The target is Sll0756, a protein from Cyanophyceae, and the binder is an antibody Fv. All complexes described here are modelled, and the binding outcomes are predictions drawn from them, not measurements.

Target sequence: MAAGAETCVPIALVGGEGNSVTKTVAAPTIPAGPLGMLGINITRNNWNTDWAVPGGTVFKRFVMTVTSNETNPFDIRMFLKYSDQTAAEVFNQSSFVFKPNTPLEIIGNVTPEEQPYQVNLFVNGLDSLGRTYTATLVGCR

Starting design: VH: EVQLVESGGGLVQPGGSLRLSCAASGLTISDYYMSWVRQAPGKGLEWVSVFTPLGKAFNADSVKGRFTISRDNSKNTLYLQMNSLRAEDTAVYYCARSEQSYEFDVWGQGTTVTVSS VL: DIQMTQSPSSLSASVGDRVTITCRASQSVDSNFNWYQQKPGKAPKLLIYADFALQSGVPSRFSGSGSGTDFTLTISSLQPEDFAIYYCQEEDGSRGTATFGPGTKVDIK

Here is the predicted structure of the unmutated complex.
């Protein structure tokens, strides 16, 4: 048997269901008065998305798939977050434009000794306000 | 070497006009978010205006309707047209670059604007 | 509008001290916080972006942390070149604006 038959599993969203999210860049609603004071808040923006890496599994890499039907550019970064409060920036492209039917795949390679506890995708851009994308994360071992 | 050089500052009376320039070298300014950030004497930093790669402009509320940011790609130069100037516009004006909207990783040396009667 | 405060407004510290500066937003945000250092007569210098990411060329004694309304810049062992004013900055993508905190001055004790 060839070593390295790769098995990929979904990596769950922090604070959500599944491993996939669809977001519209920077459409927050700010409540006035008592709701804000009670800590019932809207996100000022929605540019960060985190996935929780399960403990007890040693991954070789993470694969982020980003898709959009929009023709505008997006500013996109991906970080691997570690429990010692450090992060590795594994992707940074400004003004990225999706080609028709062509997903963006972002690969974060890791070692057994350097397993992240979270993967962060950061999607923004003043030229992408009101534009929609979908992001899905798997971890491969 | 990446460099931003501001010019066009000076003394102007209230209600007057002034145009600032930011000449860039070592980068193509149309690839970046380009901003003006000002600092009044002895005061903190205040973001003023940004011009996006696609040519959209966003302005701070304090300058909306009075200031206009623009870009000339053939001269690789950012501009700030300042009209209806007020005493509170007195500041050092910095040109700043970011790859993301407001992460200013390259700054010029600044140009001083004084609005005084 | 987002209002930003910084605490303390100034401090005196000795070389080798651990220094902590806190920035507070008036509303809970899930946004990008950045930190800048400015020395007298100089333009600001980016230290930390995306809440915690260290800008290239910035020493590892600088770190950023926080969430919600409270964000912190930490200098683990203060050096002579670190005496400056430090500004936090928040982005408001819904309005297309940015807001700087009022600054924290770090002086030699």
């Amino acid at each position: 048997m060839a070593a390295g038959a790769e098995t990929c599993v979904p990596i769950a969203l922090v604070g959500g269901e599944g491993n996939s999210v669809t977001k519209t860049v920077a459409a927050p609603t700010i409540p006035a008065g008592p709701l804000g004071m009670l800590g019932i808040n809207i996100t000022r923006n929605n540019w960060n998305t985190d996935w929780a890496v399960p403990g007890g599994t040693v991954f070789k890499r993470f694969v982020m798939t980003v898709t959009s039907n929009e023709t505008n550019p997006f500013d996109i970064r991906m970080f691997l977050k570690y429990s010692d409060q450090t992060a590795a920036e594994v992707f940074n492209q400004s003004s990225f434009v999706f080609k028709p039917n062509t997903p963006l795949e972002i690969i974060g390679n890791v070692t057994p000794e350097e397993q992240p506890y979270q993967v962060n995708l950061f999607v923004n851009g003043l030229d992408s306000l009101g534009r929609t994308y979908t992001a899905t994360l798997v971890g491969c071992r | 070497e990446v460099q931003l050089v501001e010019s066009g500052g000076g003394l102007v009376q209230p209600g007057g006009s002034l145009r600032l320039s930011c000449a860039a070298s070592g980068l193509t300014i149309s690839d970046y978010y380009m901003s003006w950030v000002r600092q009044a004497p002895g005061k903190g930093l205040e973001w003023v205006s940004v011009f996006t790669p696609l040519g959209k402009a966003f302005n701070a509320d304090s300058v909306k309707g009075r200031f206009t940011i623009s870009r000339d790609n053939s001269k690789n130069t950012l501009y700030l047209q300042m009209n209806s100037l007020r005493a509170e516009d007195t500041a050092v004006y910095y040109c700043a670059r970011s790859e993301q909207s407001y992460e200013f990783d390259v700054w010029g040396q600044g140009t001083t604007v004084t609005v005084s009667s | 509008d987002i209002q930003m405060t910084q605490s303390p407004s100034s401090l005196s510290a000795s070389v080798g001290d651990r220094v902590t500066i806190t920035c507070r937003a008036s509303q809970s945000v899930d946004s990008n916080f950045n930190w800048y250092q400015q020395k007298p007569g100089k333009a600001p210098k980016l230290l930390i972006y995306a809440d915690f990411a260290l800008q290239s060329g910035v020493p590892s004694r600088f770190s950023g942390s926080g969430s919600g309304t409270d964000f912190t810049l930490t200098i683990s062992s203060l050096q002579p070149e670190d005496f400056a004013i430090y500004y936090c900055q928040e982005e408001d993508g819904s309005r297309g604006t940015a807001t700087f905190g009022p600054g924290t001055k770090v002086d030699i004790k």

Numbering runs sequentially along each chain. The heavy chain gathers around a target loop, with Y33, V50, T52, F58 and S101 against target L126. Heavy-chain Q100 and E103 reach the strand carrying target D75 and R77. The light chain extends from target F79 and E89 to the loop containing R44 and W47.

## Variant 1: light-chain A50T

The calculation favors light-chain A50T over the starting design. Alanine at this CDR-L2 position rests against target F79. Threonine keeps that contact, reaches target F122 and hydrogen-bonds to target R77, while light-chain F52 and A53 also settle against F79. A small side chain with both methyl and hydroxyl groups plausibly suits this aromatic and charged patch. This variant becomes the parent sequence.

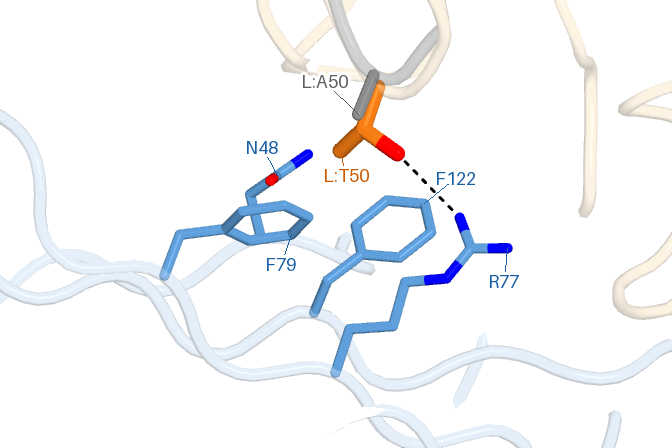
Light-chain A50T near target N48, R77, F79 and F122, with the old side chain in gray, the new one in orange and target residues in blue. These views use one predicted model apiece and draw its polar contacts as dashes; the discussion ignores those that don't recur across predictions.

## Variant 2: heavy-chain V50W

With heavy-chain V50W, the design is far less likely to bind, by the model. The CDR-H2 valine only grazes target L126, and the tryptophan variant has no reliable pose. The large indole may crowd the residues around L126, though that is an inference. Valine stays.

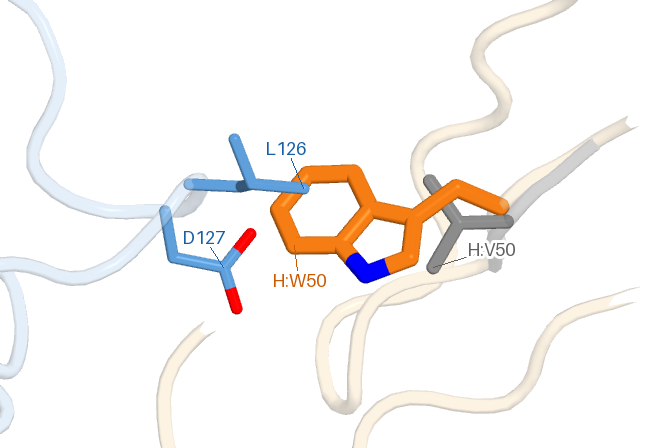
Heavy-chain V50W, laid onto the parent's pose, beside target L126 and D127.

## Variant 3: light-chain Y49W

Light-chain Y49W makes the modelled interaction much weaker. This framework tyrosine lies against target R77 and F79 and hydrogen-bonds to target E89. With tryptophan, the model cannot place the binder confidently. Losing the hydroxyl, enlarging the ring or both could be responsible, and the parent keeps tyrosine.

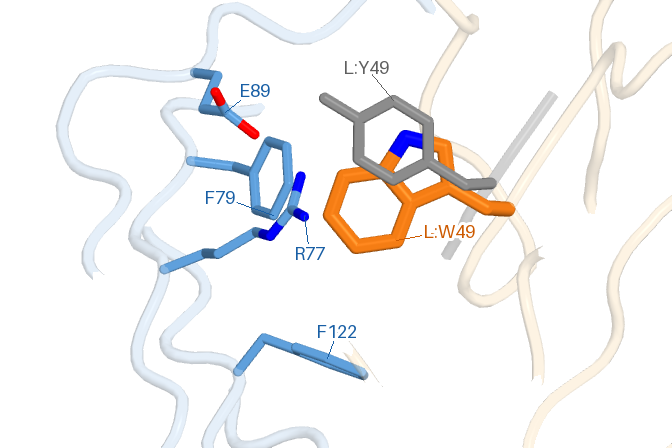
Light-chain Y49W with target R77, F79, E89 and F122.

## Variant 4: light-chain E91M

Light-chain E91M is favored by the calculation. The CDR-L3 glutamate lies against target W47, and its backbone hydrogen-bonds to target N45. Methionine keeps the W47 contact, and heavy-chain Q100 gains a hydrogen bond to target S94. A flexible, nonpolar side chain is probably a better neighbor for tryptophan than a carboxylate, which is costly to shield from water. The mutation is carried forward.

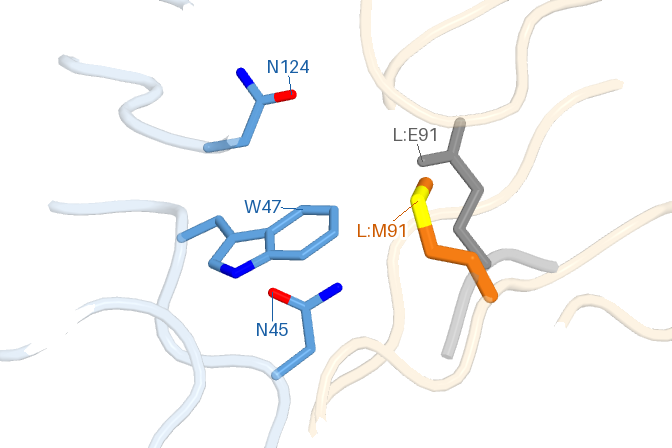
Light-chain E91M with target N45, W47 and N124.

## Variant 5: heavy-chain E99K and E103L, light-chain S94I

Together, heavy-chain E99K, heavy-chain E103L and light-chain S94I are strongly disfavored by the calculation. In CDR-H3, E99 only brushes the target, while K99 makes a backbone hydrogen bond to target S94. L103 gives up the glutamate's salt bridge with target R77. In CDR-L3, the new isoleucine trades target P28 for I30 and T43.

Heavy-chain Q100 also loses its hydrogen bonds to target S94 and N124, and heavy-chain S101 its bond to N124. The missing salt bridge is a plausible cause, but this variant cannot separate the mutations. None is kept.

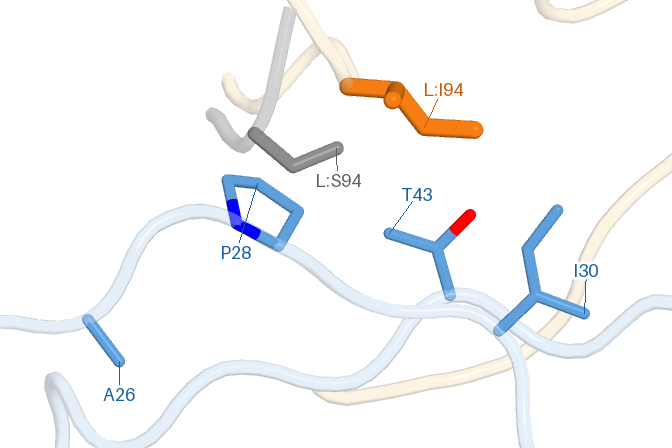
Light-chain S94I with target A26, P28, I30 and T43.

## Variant 6: heavy-chain T52D

The modelled interaction weakens sharply with heavy-chain T52D. The CDR-H2 threonine contacts target L126 and hydrogen-bonds to target D127. The aspartate variant yields no dependable pose, perhaps because it brings a negative charge beside D127 where a hydrogen-bond donor had been. Threonine is retained.

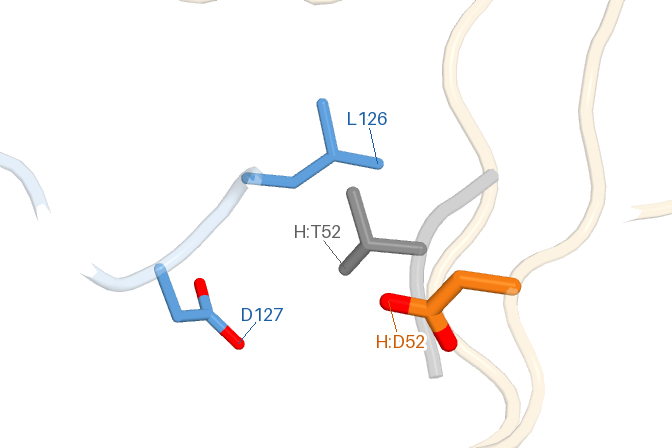
Heavy-chain T52D beside target L126 and D127.

## Variant 7: heavy-chain Q100F

Heavy-chain Q100F makes the design more likely to bind, by the model. The CDR-H3 glutamine sits against target D75 and R77 and hydrogen-bonds to target N92, S94 and N124. Phenylalanine cannot form those bonds, but it spreads across target D75, I76, R77, N92, Q93, S94 and F122.

Heavy-chain S101 loses its bond to target N124, and light-chain F52 leaves target K81. Broad contact between a flat ring and the strands appears to outweigh these losses. F100 joins the parent sequence.

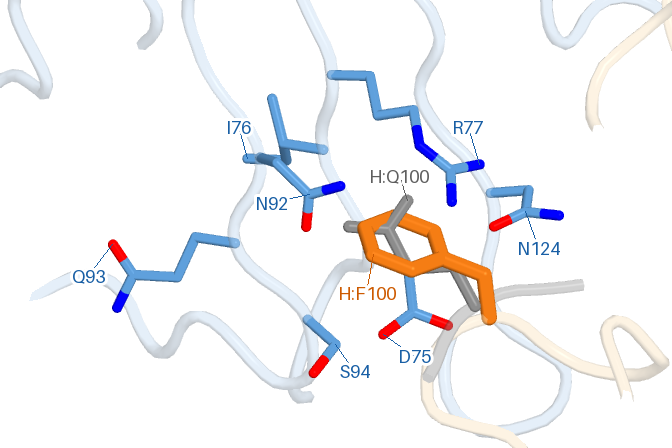
Heavy-chain Q100F with target D75, I76, R77, N92, Q93, S94 and N124.

## Variant 8: heavy-chain Y102F and F104M, light-chain T50A

The combination of heavy-chain Y102F, heavy-chain F104M and light-chain T50A strengthens the modelled interaction. In CDR-H3, F102 contacts target L126 as tyrosine did, and neither residue at 104 touches the target consistently. Light-chain position 50 returns to alanine, dropping the hydrogen bond to target R77 and resting on F79.

Elsewhere, light-chain I2 meets target R44, and light-chain D30 gains contact with target N45 and N46. No single mutation can be credited, but the threonine's hydrogen bond is evidently dispensable in this setting. All three are carried forward.

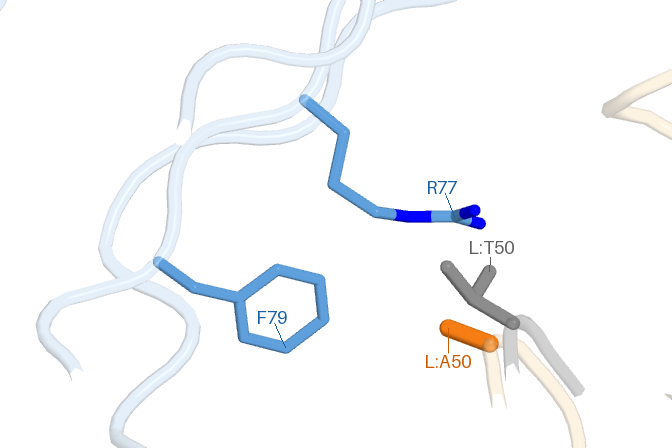
Light-chain T50A beside target R77 and F79.

## Variant 9: light-chain D30W

Light-chain D30W is disfavored by the calculation. The CDR-L1 aspartate nestles against target T43, N45, N46 and N48, hydrogen-bonding to the N48 side chain and the backbone of W47 and N48. Tryptophan makes only a backbone hydrogen bond to N45. Other contacts go too, including heavy-chain F100 with target F122 and light-chain S31 with target W47. This polar stretch seems to suit a compact hydrogen-bond acceptor, and D30 stays.

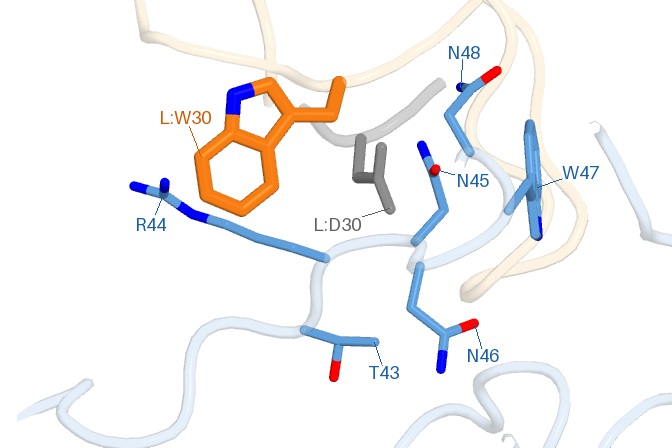
Light-chain D30W along target residues T43 to N48.

## Variant 10: heavy-chain E103L

On its own, heavy-chain E103L leaves the design much less likely to bind, by the model. Leucine cannot replace the glutamate's salt bridge with target R77, and no convincing pose emerges. This suggests that the charge pair helps anchor CDR-H3, and that its loss contributed in variant 5. The parent is unchanged.

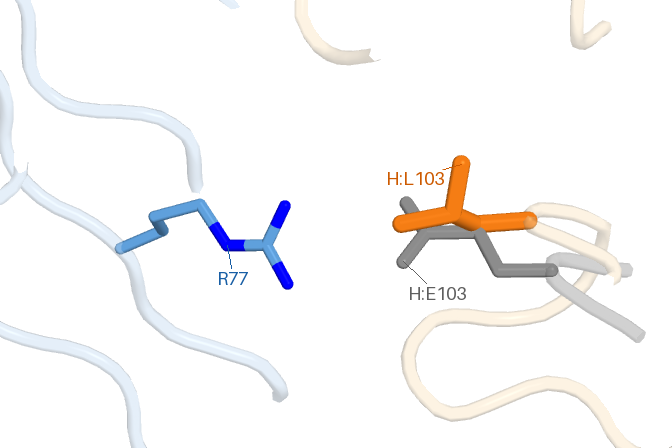
Heavy-chain E103L beside target R77.

## Variant 11: heavy-chain Y33L

The calculation heavily disfavors heavy-chain Y33L. The CDR-H1 tyrosine lies against target D75 and L126, hydrogen-bonding to D75 and to the L126 backbone. With leucine, the binder's placement becomes uncertain. A shorter side chain without a hydroxyl presumably cannot link the strand and loop in the same way. Y33 remains.

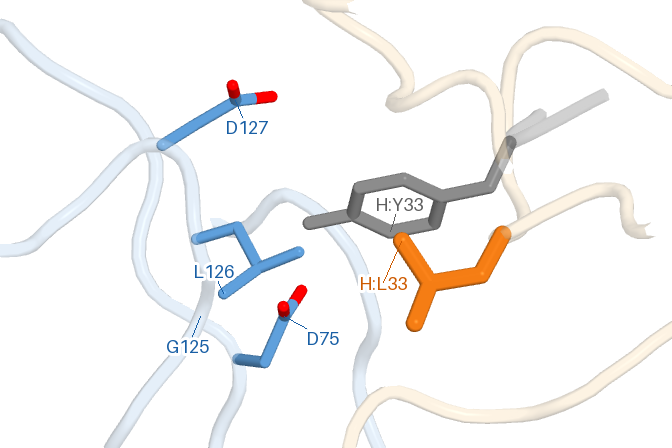
Heavy-chain Y33L with target D75, G125, L126 and D127.

## Variant 12: heavy-chain T52I and K56R, light-chain D92E

Combining heavy-chain T52I, heavy-chain K56R and light-chain D92E gives a far weaker modelled interaction. In CDR-H2, I52 still contacts target L126 and D127 but lacks threonine's hydrogen bond. R56 loses lysine's bond to the D127 backbone and only skims L126. In CDR-L3, E92 loses aspartate's salt bridge with target R44 and just grazes N45.

The pose shifts, heavy-chain L54 loses its backbone bond to D127, and heavy-chain F100 leaves target I76 and F122. Side-chain geometry may matter even when charge is preserved, although the individual effects are unresolved. None of these mutations is adopted.

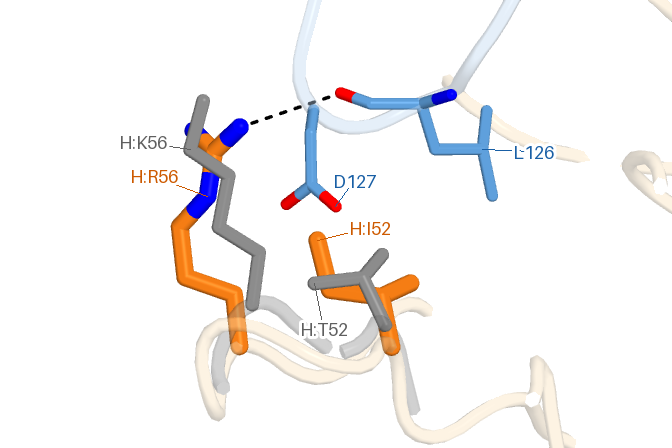
Heavy-chain T52I and K56R beside target L126 and D127.

## Variant 13: light-chain V29H

Light-chain V29H leaves the modelled interaction about the same. The CDR-L1 valine has only glancing contact with target T43, and histidine is similarly loose against T43, R44 and N45. Neither seems to contribute much, and the parent keeps valine.

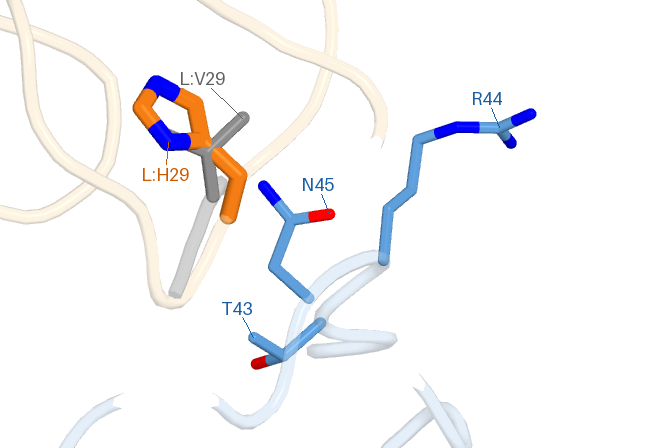
Light-chain V29H near target T43, R44 and N45.

## Variant 14: heavy-chain F100L

By the model, heavy-chain F100L is far less likely to bind. Leucine retains target D75 and R77 but loses the ring's contacts with I76, N92, Q93, S94 and F122. Heavy-chain E99 gains hydrogen bonds to target N92 and S94, while heavy-chain S101 leaves target L126 and light-chain D30 loosens its hold on target N46 and W47. Hydrophobicity alone seems insufficient, since leucine offers neither phenylalanine's breadth nor glutamine's hydrogen bonds. F100 stays.

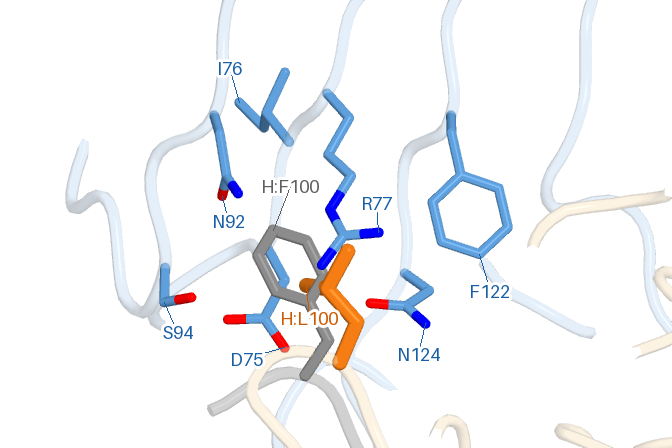
Heavy-chain F100L with target D75, I76, R77, N92, S94, F122 and N124.

## The resulting design

The best design is variant 8, which carries heavy-chain Q100F, Y102F and F104M and light-chain E91M, with light-chain position 50 back at alanine. Its interface is modelled with confidence, and the calculation strongly favors it over the start.

Final design: VH: EVQLVESGGGLVQPGGSLRLSCAASGLTISDYYMSWVRQAPGKGLEWVSVFTPLGKAFNADSVKGRFTISRDNSKNTLYLQMNSLRAEDTAVYYCARSEFSFEMDVWGQGTTVTVSS VL: DIQMTQSPSSLSASVGDRVTITCRASQSVDSNFNWYQQKPGKAPKLLIYADFALQSGVPSRFSGSGSGTDFTLTISSLQPEDFAIYYCQEMDGSRGTATFGPGTKVDIK

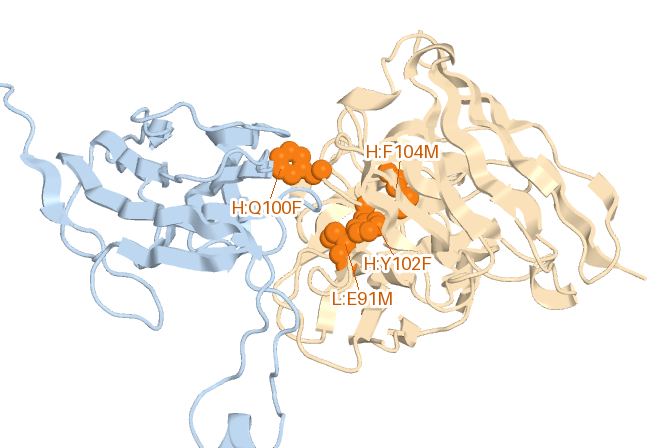
The whole final complex, with the target in pale blue, the binder in pale orange and side chains that differ from the start as orange spheres.

## What the predictions favor

On the target's strands, the predictions favor a broad aromatic ring at heavy-chain 100, an acid at heavy-chain 103 to pair with R77, and tyrosine at light-chain 49 to reach E89. Light-chain 50, beside target F79, accommodates either alanine or threonine.

Around target L126 and D127, they favor tyrosine at heavy-chain 33, which also bonds to target D75, and a small hydrogen-bond donor such as threonine at heavy-chain 52. Along target T43 to N48, they favor aspartate at light-chain 30 and nonpolar methionine at light-chain 91. Light-chain D92 pairs with target R44 and appears worth keeping, though it is never changed alone.

The calculations argue against tryptophan at heavy-chain 50 or light-chain 30 or 49, an acid at heavy-chain 52 beside target D127, and leucine in place of the ring or charge at heavy-chain 33, 100 or 103.